Shaping a nanobody against antigen 43

The target was antigen 43 (Ag43), an Escherichia coli autotransporter involved in biofilm formation.

Target sequence, which may be a single domain: MEGKADNVVLENGGRLDVLTGHTATNTRVDDGGTLDVRNGGTATTVSMGNGGVLLADSGAAVSGTRSDGKAFSIGGGQADALMLEKGSSFTLNAGDTATDTTVNGGLFTARGGTLAGTTTLNNGAILTLSGRR

Starting nanobody sequence: QVQLVESGGGLVQAGGSLRLSCTASGYTGNFQGMAWYRQAPGKERELVAAIGVFGNANYADSVKGRFTISRDNTKNTVSLQMDSLKPEDTAVYYCNAESPDPSTGRIRDFWGQGTQVTVSS

Structure prediction before any mutation:
């Protein structure tokens, strides 16, 4: 099964859902846009603009740049340098690892996964930990 | 084999300008993030500016309005225009490039050797 999206700009209520087994390349997510990458979906060369929304979990494969121009990556049960702005949400599944996550008003849910490096919470960020003692 | 080579450093009087350039070789794609860092003697290395593949940029507060980062994706080049230079901008400036890998969720960092910028009062 093969579904592809290429060179999409999401803004002003625009939404792209990348379903399991489907791919997106060169997605720009500006203010009011939403990119939702489901478990098993793949989105590469993502550019997050200020006010753009990313929804994902650690079973997705997502790579690109944060609103500050630094790279981020999600894949292989890991997330690295992810930045979650307001409206964005990331779920870390059990057995997976998130390293150096910055939450700037978004939602980070850890369901038994490992938080490595420094996790930074700003601007009303919410970190939810579940599956812990 | 990826090599980042900085150029454009040197000695300049306060209020002057310099333009740093960094070219990557040995890489067959576009880096997702490129950046300039600097390190003054006795200080931690700090981010100066970063720019994504679509031109989204961010700056340290201390350089906003004075420095401009840009990139040329066809040449894998990142540049830093530094205007209104101050003695506190004196540092070794390092080029950084980032290659995220969605198959592993990791980001590979590549660094140049550094170029000295000295701003005299």
């Amino acid at each position: 099964m093969e579904g592809k999206a290429d060179n999409v700009v999401l803004e002003n209520g625009g939404r792209l859902d990348v379903l399991t087994g489907h791919t997106a390349t060169n997605t720009r997510v500006d203010d009011g846009g939403t990119l939702d990458v489901r478990n098993g979906g793949t989105a590469t060369t993502v550019s997050m603009g200020n006010g753009g929304v990313l929804l994902a979990d650690s079973g997705a494969a997502v790579s690109g740049t944060r609103s500050d121009g630094k790279a981020f990556s999600i894949g292989g049960g890991q997330a690295d340098a992810l930045m979650l702005e307001k409206g964005s949400s990331f779920t870390l599944n059990a057995g997976d690892t998130a390293t150096d996550t910055t939450v700037n008003g978004g939602l980070f849910t850890a369901r038994g996964g490992t938080l490595a490096g420094t996790t930074t919470l700003n601007n009303g960020a919410i970190l939810t930990l579940s599956g812990r003692r | 084999q990826v090599q980042l080579v900085e150029s454009g450093g040197g000695l300049v009087q306060a209020g002057g300008s310099l333009r740093l350039s960094c070219t990557a070789s040995g890489y067959t794609g576009n880096f997702q993030g490129m950046a300039w860092y600097r390190q003054a003697p006795g200080k931690e290395r700090e981010l100066v500016a970063a720019i994504g593949v679509f031109g989204n940029a961010n700056y340290a507060d201390s350089v906003k309005g004075r420095f401009t980062i840009s990139r040329d994706n066809t040449k894998n080049t990142v540049s830093l225009q530094m205007d209104s230079l101050k003695p506190e901008d004196t540092a070794v400036y390092y080029c950084n490039a980032e290659s995220p890998d969605p198959s592993t969720g990791r980001i590979r960092d590549f660094w140049g050797q550094g170029t000295q910028v000295t701003v005299s009062s």

The site lay mostly on beta strands. Target Lys70 met the nanobody's Tyr37, Asn96 and Glu98, while the CDR3 loop followed the target from Ala71 to Asp80, largely through backbone hydrogen bonds. CDR1 and CDR2 reached target Thr45, Ser47 and the stretch from Gly64 to Asp68. Numbering here is sequential along each chain and follows no antibody scheme.

All structures and binding outcomes here were computer predictions, not measurements. Each candidate carried substitutions in the nanobody and was compared with the incumbent, the best design up to that point.

With Gly52Leu, the nanobody was predicted to grip the target far less well. Gly52 in CDR2 had only grazed target Thr65 and Gly69, and the leucine variant could not be placed reliably. There was probably too little room for a branched side chain.

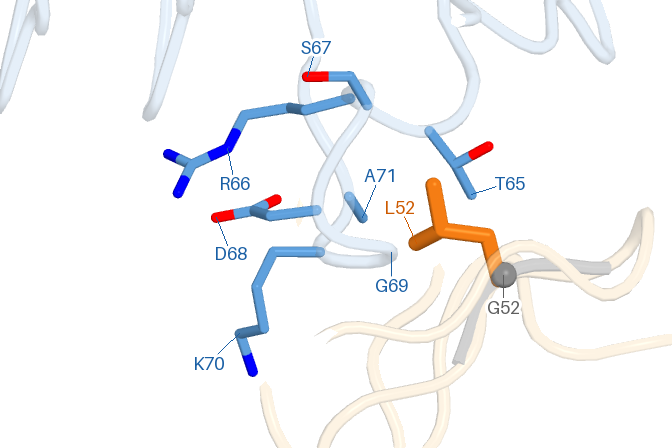
Gly52Leu overlaid on the earlier pose near target Thr65, Gly69 and Lys70, with the old residue gray, the new one orange and the target's residues blue. Dashes in these pictures mark polar contacts in a single prediction; the text follows the consensus of the predictions, so the two can differ.

Asp101Pro was likely to be highly detrimental to binding. In CDR3, the backbone of Asp101 had hydrogen-bonded to target Ser73, and no dependable pose emerged with proline. Proline lacks an amide hydrogen and restricts the backbone, either of which could have disrupted this stretch.

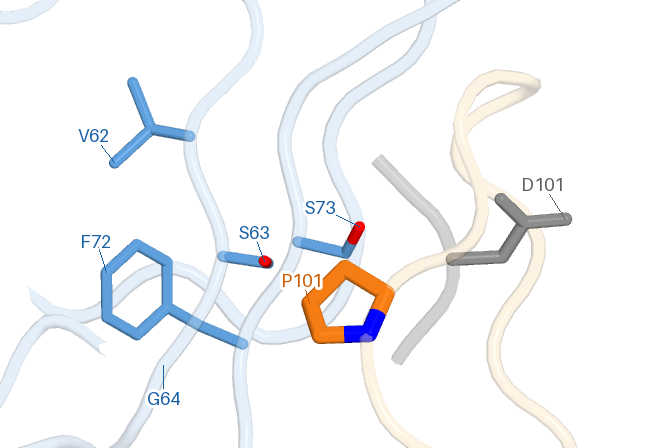
Asp101Pro overlaid on the earlier pose, beside target Ser63, Phe72 and Ser73.

As a result of Gly33Gln+Pro102Leu+Arg106Ser, predicted affinity fell sharply. Gly33 in CDR1 had sat near target Thr65, Gly69 and Ala71. In CDR3, Pro102 had rested on target Thr44, Ala61 and Ser63, and Arg106 had hydrogen-bonded to target Gln78. The new binding geometry was uncertain, and no single substitution could be blamed.

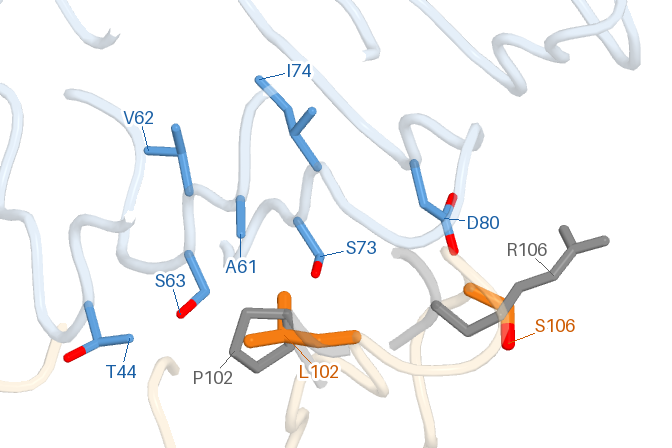
Pro102Leu and Arg106Ser overlaid on the earlier pose, with target Thr44, Ala61, Ser63 and Asp80.

According to the prediction, Gln32Met+Phe54Glu+Gly105Lys bound far worse than the incumbent. It altered every CDR: Gln32 had lain against target Thr45 and Gly64, Phe54 against target Ser47, and Gly105 had paired backbone to backbone with target Gly75. The model gave no trustworthy complex, and the effects could not be separated.

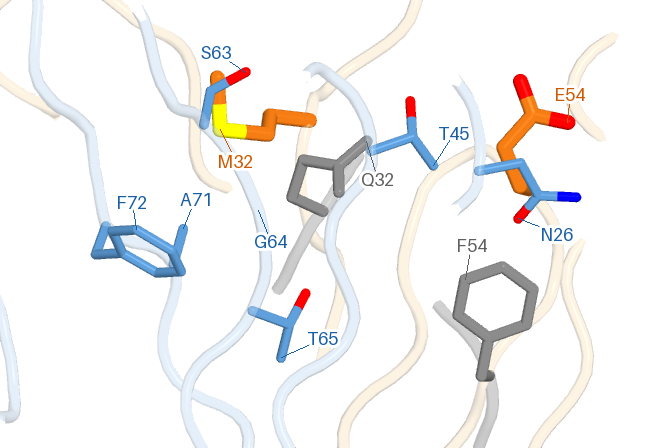
Gln32Met and Phe54Glu with target Asn26, Thr45, Gly64 and Thr65.

With Gln32Asn in place, the binder fell far short of the incumbent in the model. Asparagine kept the amide but was a carbon shorter, so it may have failed to reach target Thr45 and Gly64. The pose was too uncertain to confirm that.

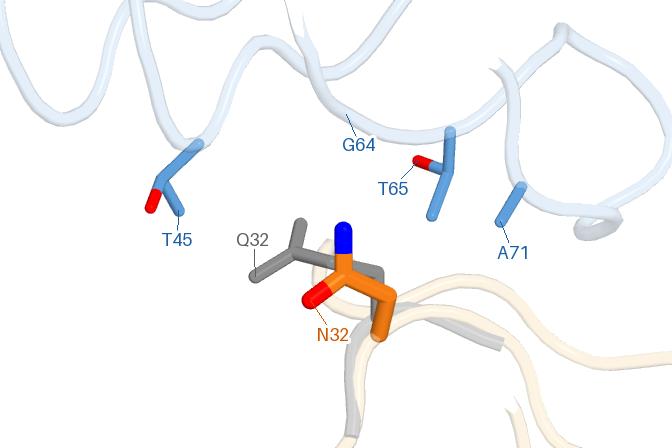
Gln32Asn overlaid on the earlier pose, near target Thr45, Gly64 and Thr65.

Versus the incumbent, Pro100Ala was predicted to bind better, and it was carried forward. Pro100 in CDR3 had touched target Ser63 and Ala71, whereas alanine kept only Ser63. Meanwhile, binder Gln32 gave up packing against target Thr45, settled against Ala71 and hydrogen-bonded through its backbone to Thr65. Removing the proline ring may have let the neighboring loops adjust.

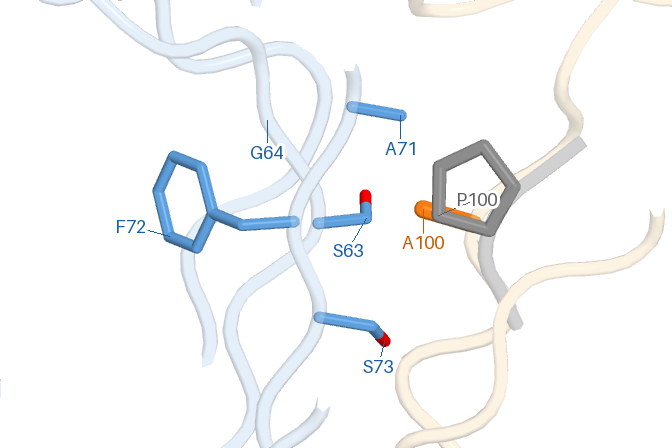
Pro100Ala beside target Ser63, Gly64 and Ala71.

With Asn56Asp+Thr104Asn+Ile107Tyr, the modelled grip was far weaker. Asn56 in CDR2 had hydrogen-bonded to the backbone of target Arg66. In CDR3, the Thr104 backbone had bonded to target Gln78, and Ile107 had nestled against target Ala71, Phe72 and Asp80. Added charge or bulk could have been responsible, but no clear pose was available to judge from.

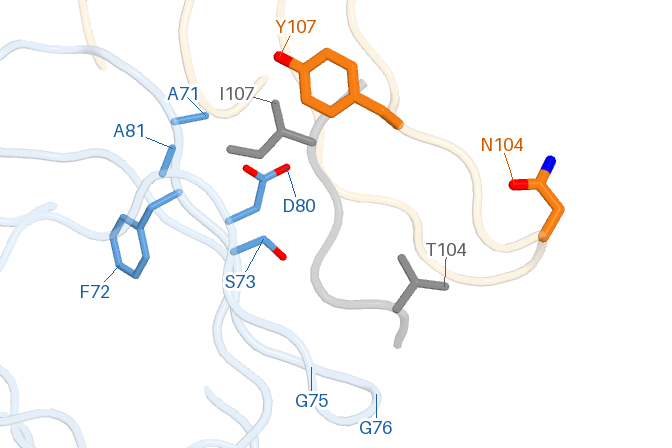
Ile107Tyr and Thr104Asn overlaid on the earlier pose, with target Ala71, Phe72, Gly76 and Asp80.

Pro102Glu was expected to harm binding severely. Proline had fitted against target Ala61 and Ser63, while the glutamate variant found no convincing placement. A flexible, charged side chain was probably a poor replacement for a compact ring on this patch of small residues.

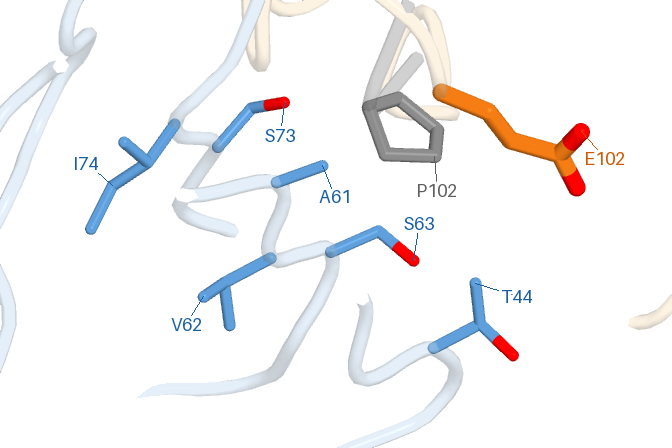
Pro102Glu overlaid on the earlier pose, near target Thr44, Ala61 and Ser63.

Following Gly105Glu, computed affinity dropped steeply. Glycine had made a backbone hydrogen bond with target Gly75, and the variant's contacts could not be established. Glycine adopts backbone angles that other residues find costly, which this part of CDR3 may have required.

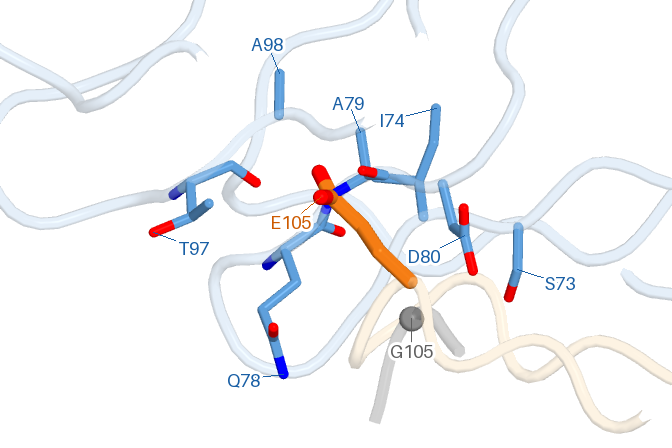
Gly105Glu overlaid on the earlier pose, among target Ser73, Ile74, Gln78 and Asp80.

The prediction had Arg106Thr binding about as well as the incumbent, which stayed in place. Arginine had packed against target Gln78 and hydrogen-bonded to it, while threonine merely brushed target Ser73, Gln78 and Asp80. The arginine's contacts apparently added little on balance.

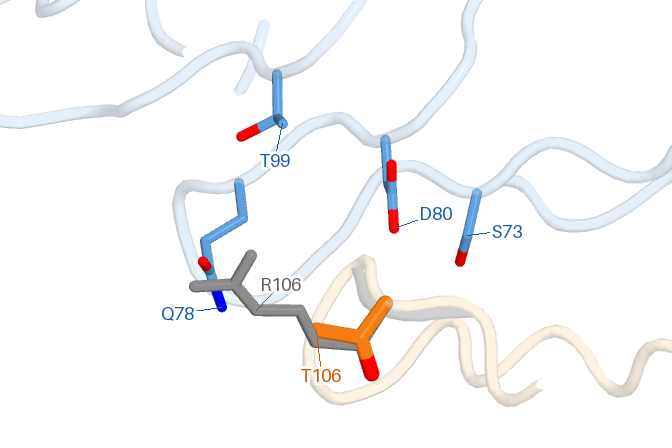
Arg106Thr with target Ser73, Gln78 and Asp80.

Carrying Thr104Arg, the binder underperformed the incumbent by a wide predicted margin. The backbone hydrogen bond to target Gln78 disappeared, and arginine only skimmed the surface. Binder Ser103 also lost its backbone pairing with target Gly76, and Ala100 and Pro102 lost packing against target Ser63 and Ala61, respectively. The loop seemed to have been unseated, which new packing at target Gly69 and Lys70 did not offset.

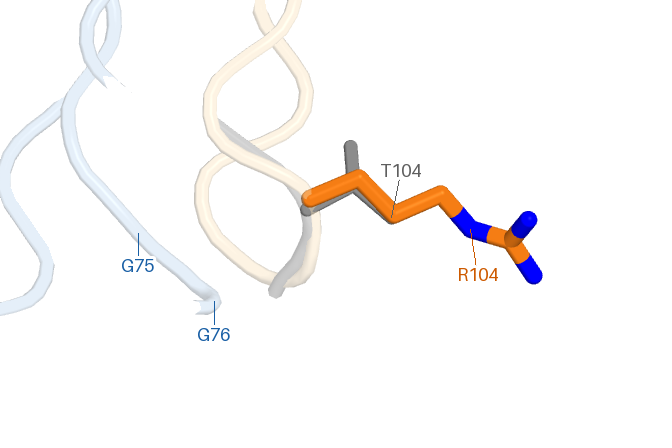
Thr104Arg near target Gly75 and Gly76.

Against the incumbent, Gly33Ser bound better in the model and was kept alongside Pro100Ala. Glycine had scarcely reached target Gly69 and Ala71. Serine hydrogen-bonded to the Gly69 backbone and packed against target Lys70, while binder Ala50 gained contact with Gly69. A small hydroxyl side chain plausibly filled a gap next to an available polar partner.

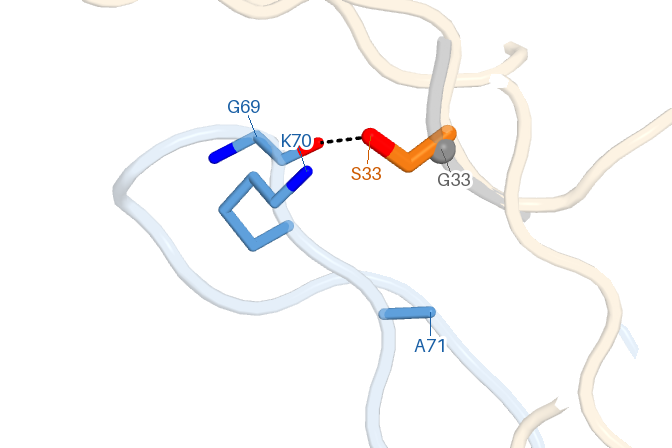
Gly33Ser beside target Gly69, Lys70 and Ala71.

With Val53Tyr+Asn58Ser+Ile107Val, the nanobody was predicted to grip far better, and this candidate became the incumbent. In CDR2, Tyr53 lay against target Thr45 as valine had, and Ser58 kept the packing on target Asp68 while adding a hydrogen bond to its backbone. Val107 preserved isoleucine's contacts with target Ala71, Phe72 and Asp80, and binder Ala50 lost its packing against target Gly69. The new hydrogen bond may have helped, but the contacts did not readily explain so large a gain, and none of these substitutions was tested alone.

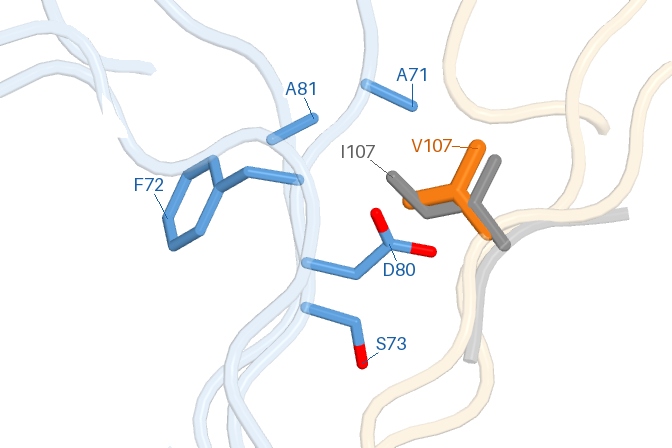
Ile107Val with target Ala71, Phe72 and Asp80.

Asn56Asp, now on its own, was likely to be very damaging to binding. Asparagine had hydrogen-bonded to target Ser47, Thr65 and the Arg66 backbone, but aspartate retained only Ser47. Binder Phe54 also lost contact with target Arg28, and Ala50 with target Lys70. An amide can both donate and accept hydrogen bonds, whereas a carboxylate only accepts, so the missing donor was a plausible cause.

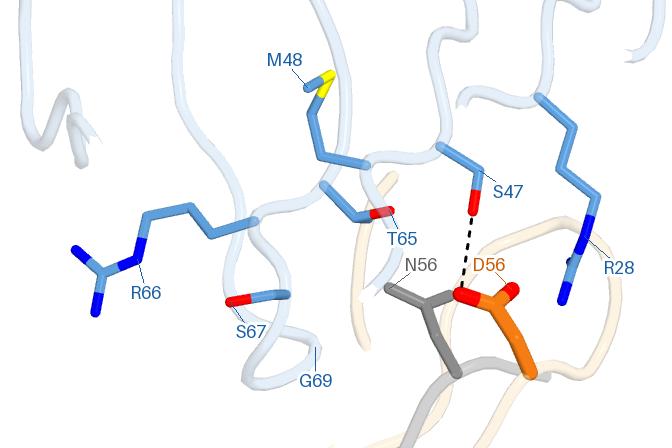
Asn56Asp among target Arg28, Ser47, Thr65 and Arg66.

As a result of Gln32Phe+Asn56Asp+Val107Pro, modelled affinity decreased greatly, and the pose was unreliable. Asn56Asp had already fared badly alone. In addition, phenylalanine could not reproduce Gln32's hydrogen bond to target Thr45, and proline may have disturbed the backbone bond from position 107 to target Asp80.

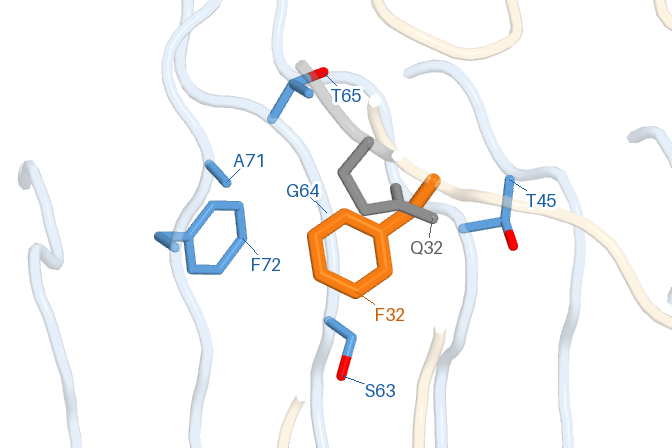
Gln32Phe near target Thr45, Gly64 and Ala71.

By the prediction, Ala100Leu+Thr104Ser+Gly105Glu bound far worse than the incumbent. Leu100 only grazed target Ser63, where alanine had packed, and Ser104 lost the bond to target Gln78. Glu105 traded the backbone pairing with target Gly75 for hydrogen bonds to Ser73 and Gly76, while binder Asp101 lost its own bond to Ser73. The new bonds apparently could not replace the original arrangement, consistent with the earlier result for Gly105Glu alone.

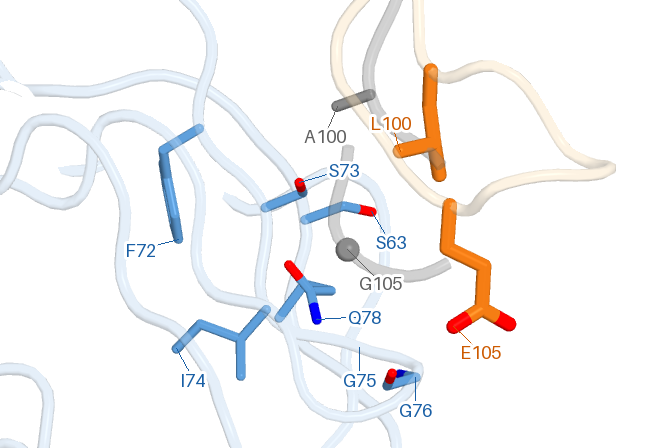
Gly105Glu and Ala100Leu with target Ser63, Ser73, Gly75 and Gly76.

The best design overall was Gly33Ser+Val53Tyr+Asn58Ser+Pro100Ala+Ile107Val, predicted to bind far better than the starting nanobody, with a confidently modelled interface.

Final sequence: QVQLVESGGGLVQAGGSLRLSCTASGYTGNFQSMAWYRQAPGKERELVAAIGYFGNASYADSVKGRFTISRDNTKNTVSLQMDSLKPEDTAVYYCNAESADPSTGRVRDFWGQGTQVTVSS

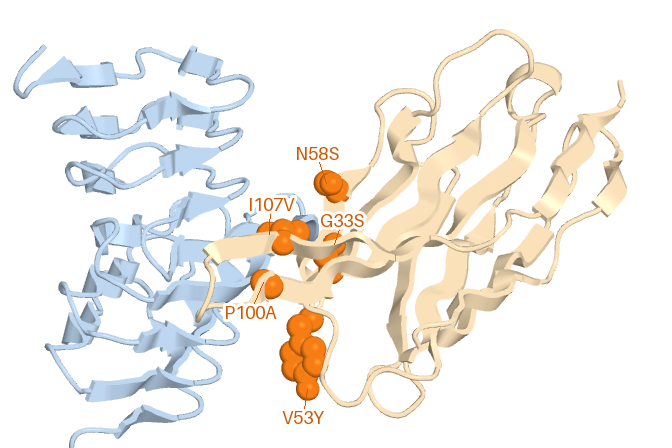
The whole final complex, with the target pale blue, the nanobody pale orange and the side chains that differ from the start as orange spheres.

The predictions favored a CDR3 whose backbone stayed bonded to target Ser73, Gly75, Gly76, Gln78 and Asp80. That meant keeping binder Asp101, Pro102, Thr104 and Gly105, with a small alanine at 100 and an aliphatic residue at 107. Position 106 tolerated threonine in place of arginine.

Around target Thr65 to Lys70, they favored compact hydrogen-bond donors: serine at binder position 33 and asparagine at 56. Glutamine was preferred to asparagine at 32, and Tyr53, Ser58 and Val107 were supported as a set. Binder Tyr37, Asn96 and Glu98 held target Lys70 through hydrogen bonds and a salt bridge, although they were never varied.

The predictions argued against leucine at binder position 52, proline at 101, and the charged replacements tried at 56, 102, 104 and 105. On this surface, they favored close fit and intact backbone hydrogen bonds over added charge.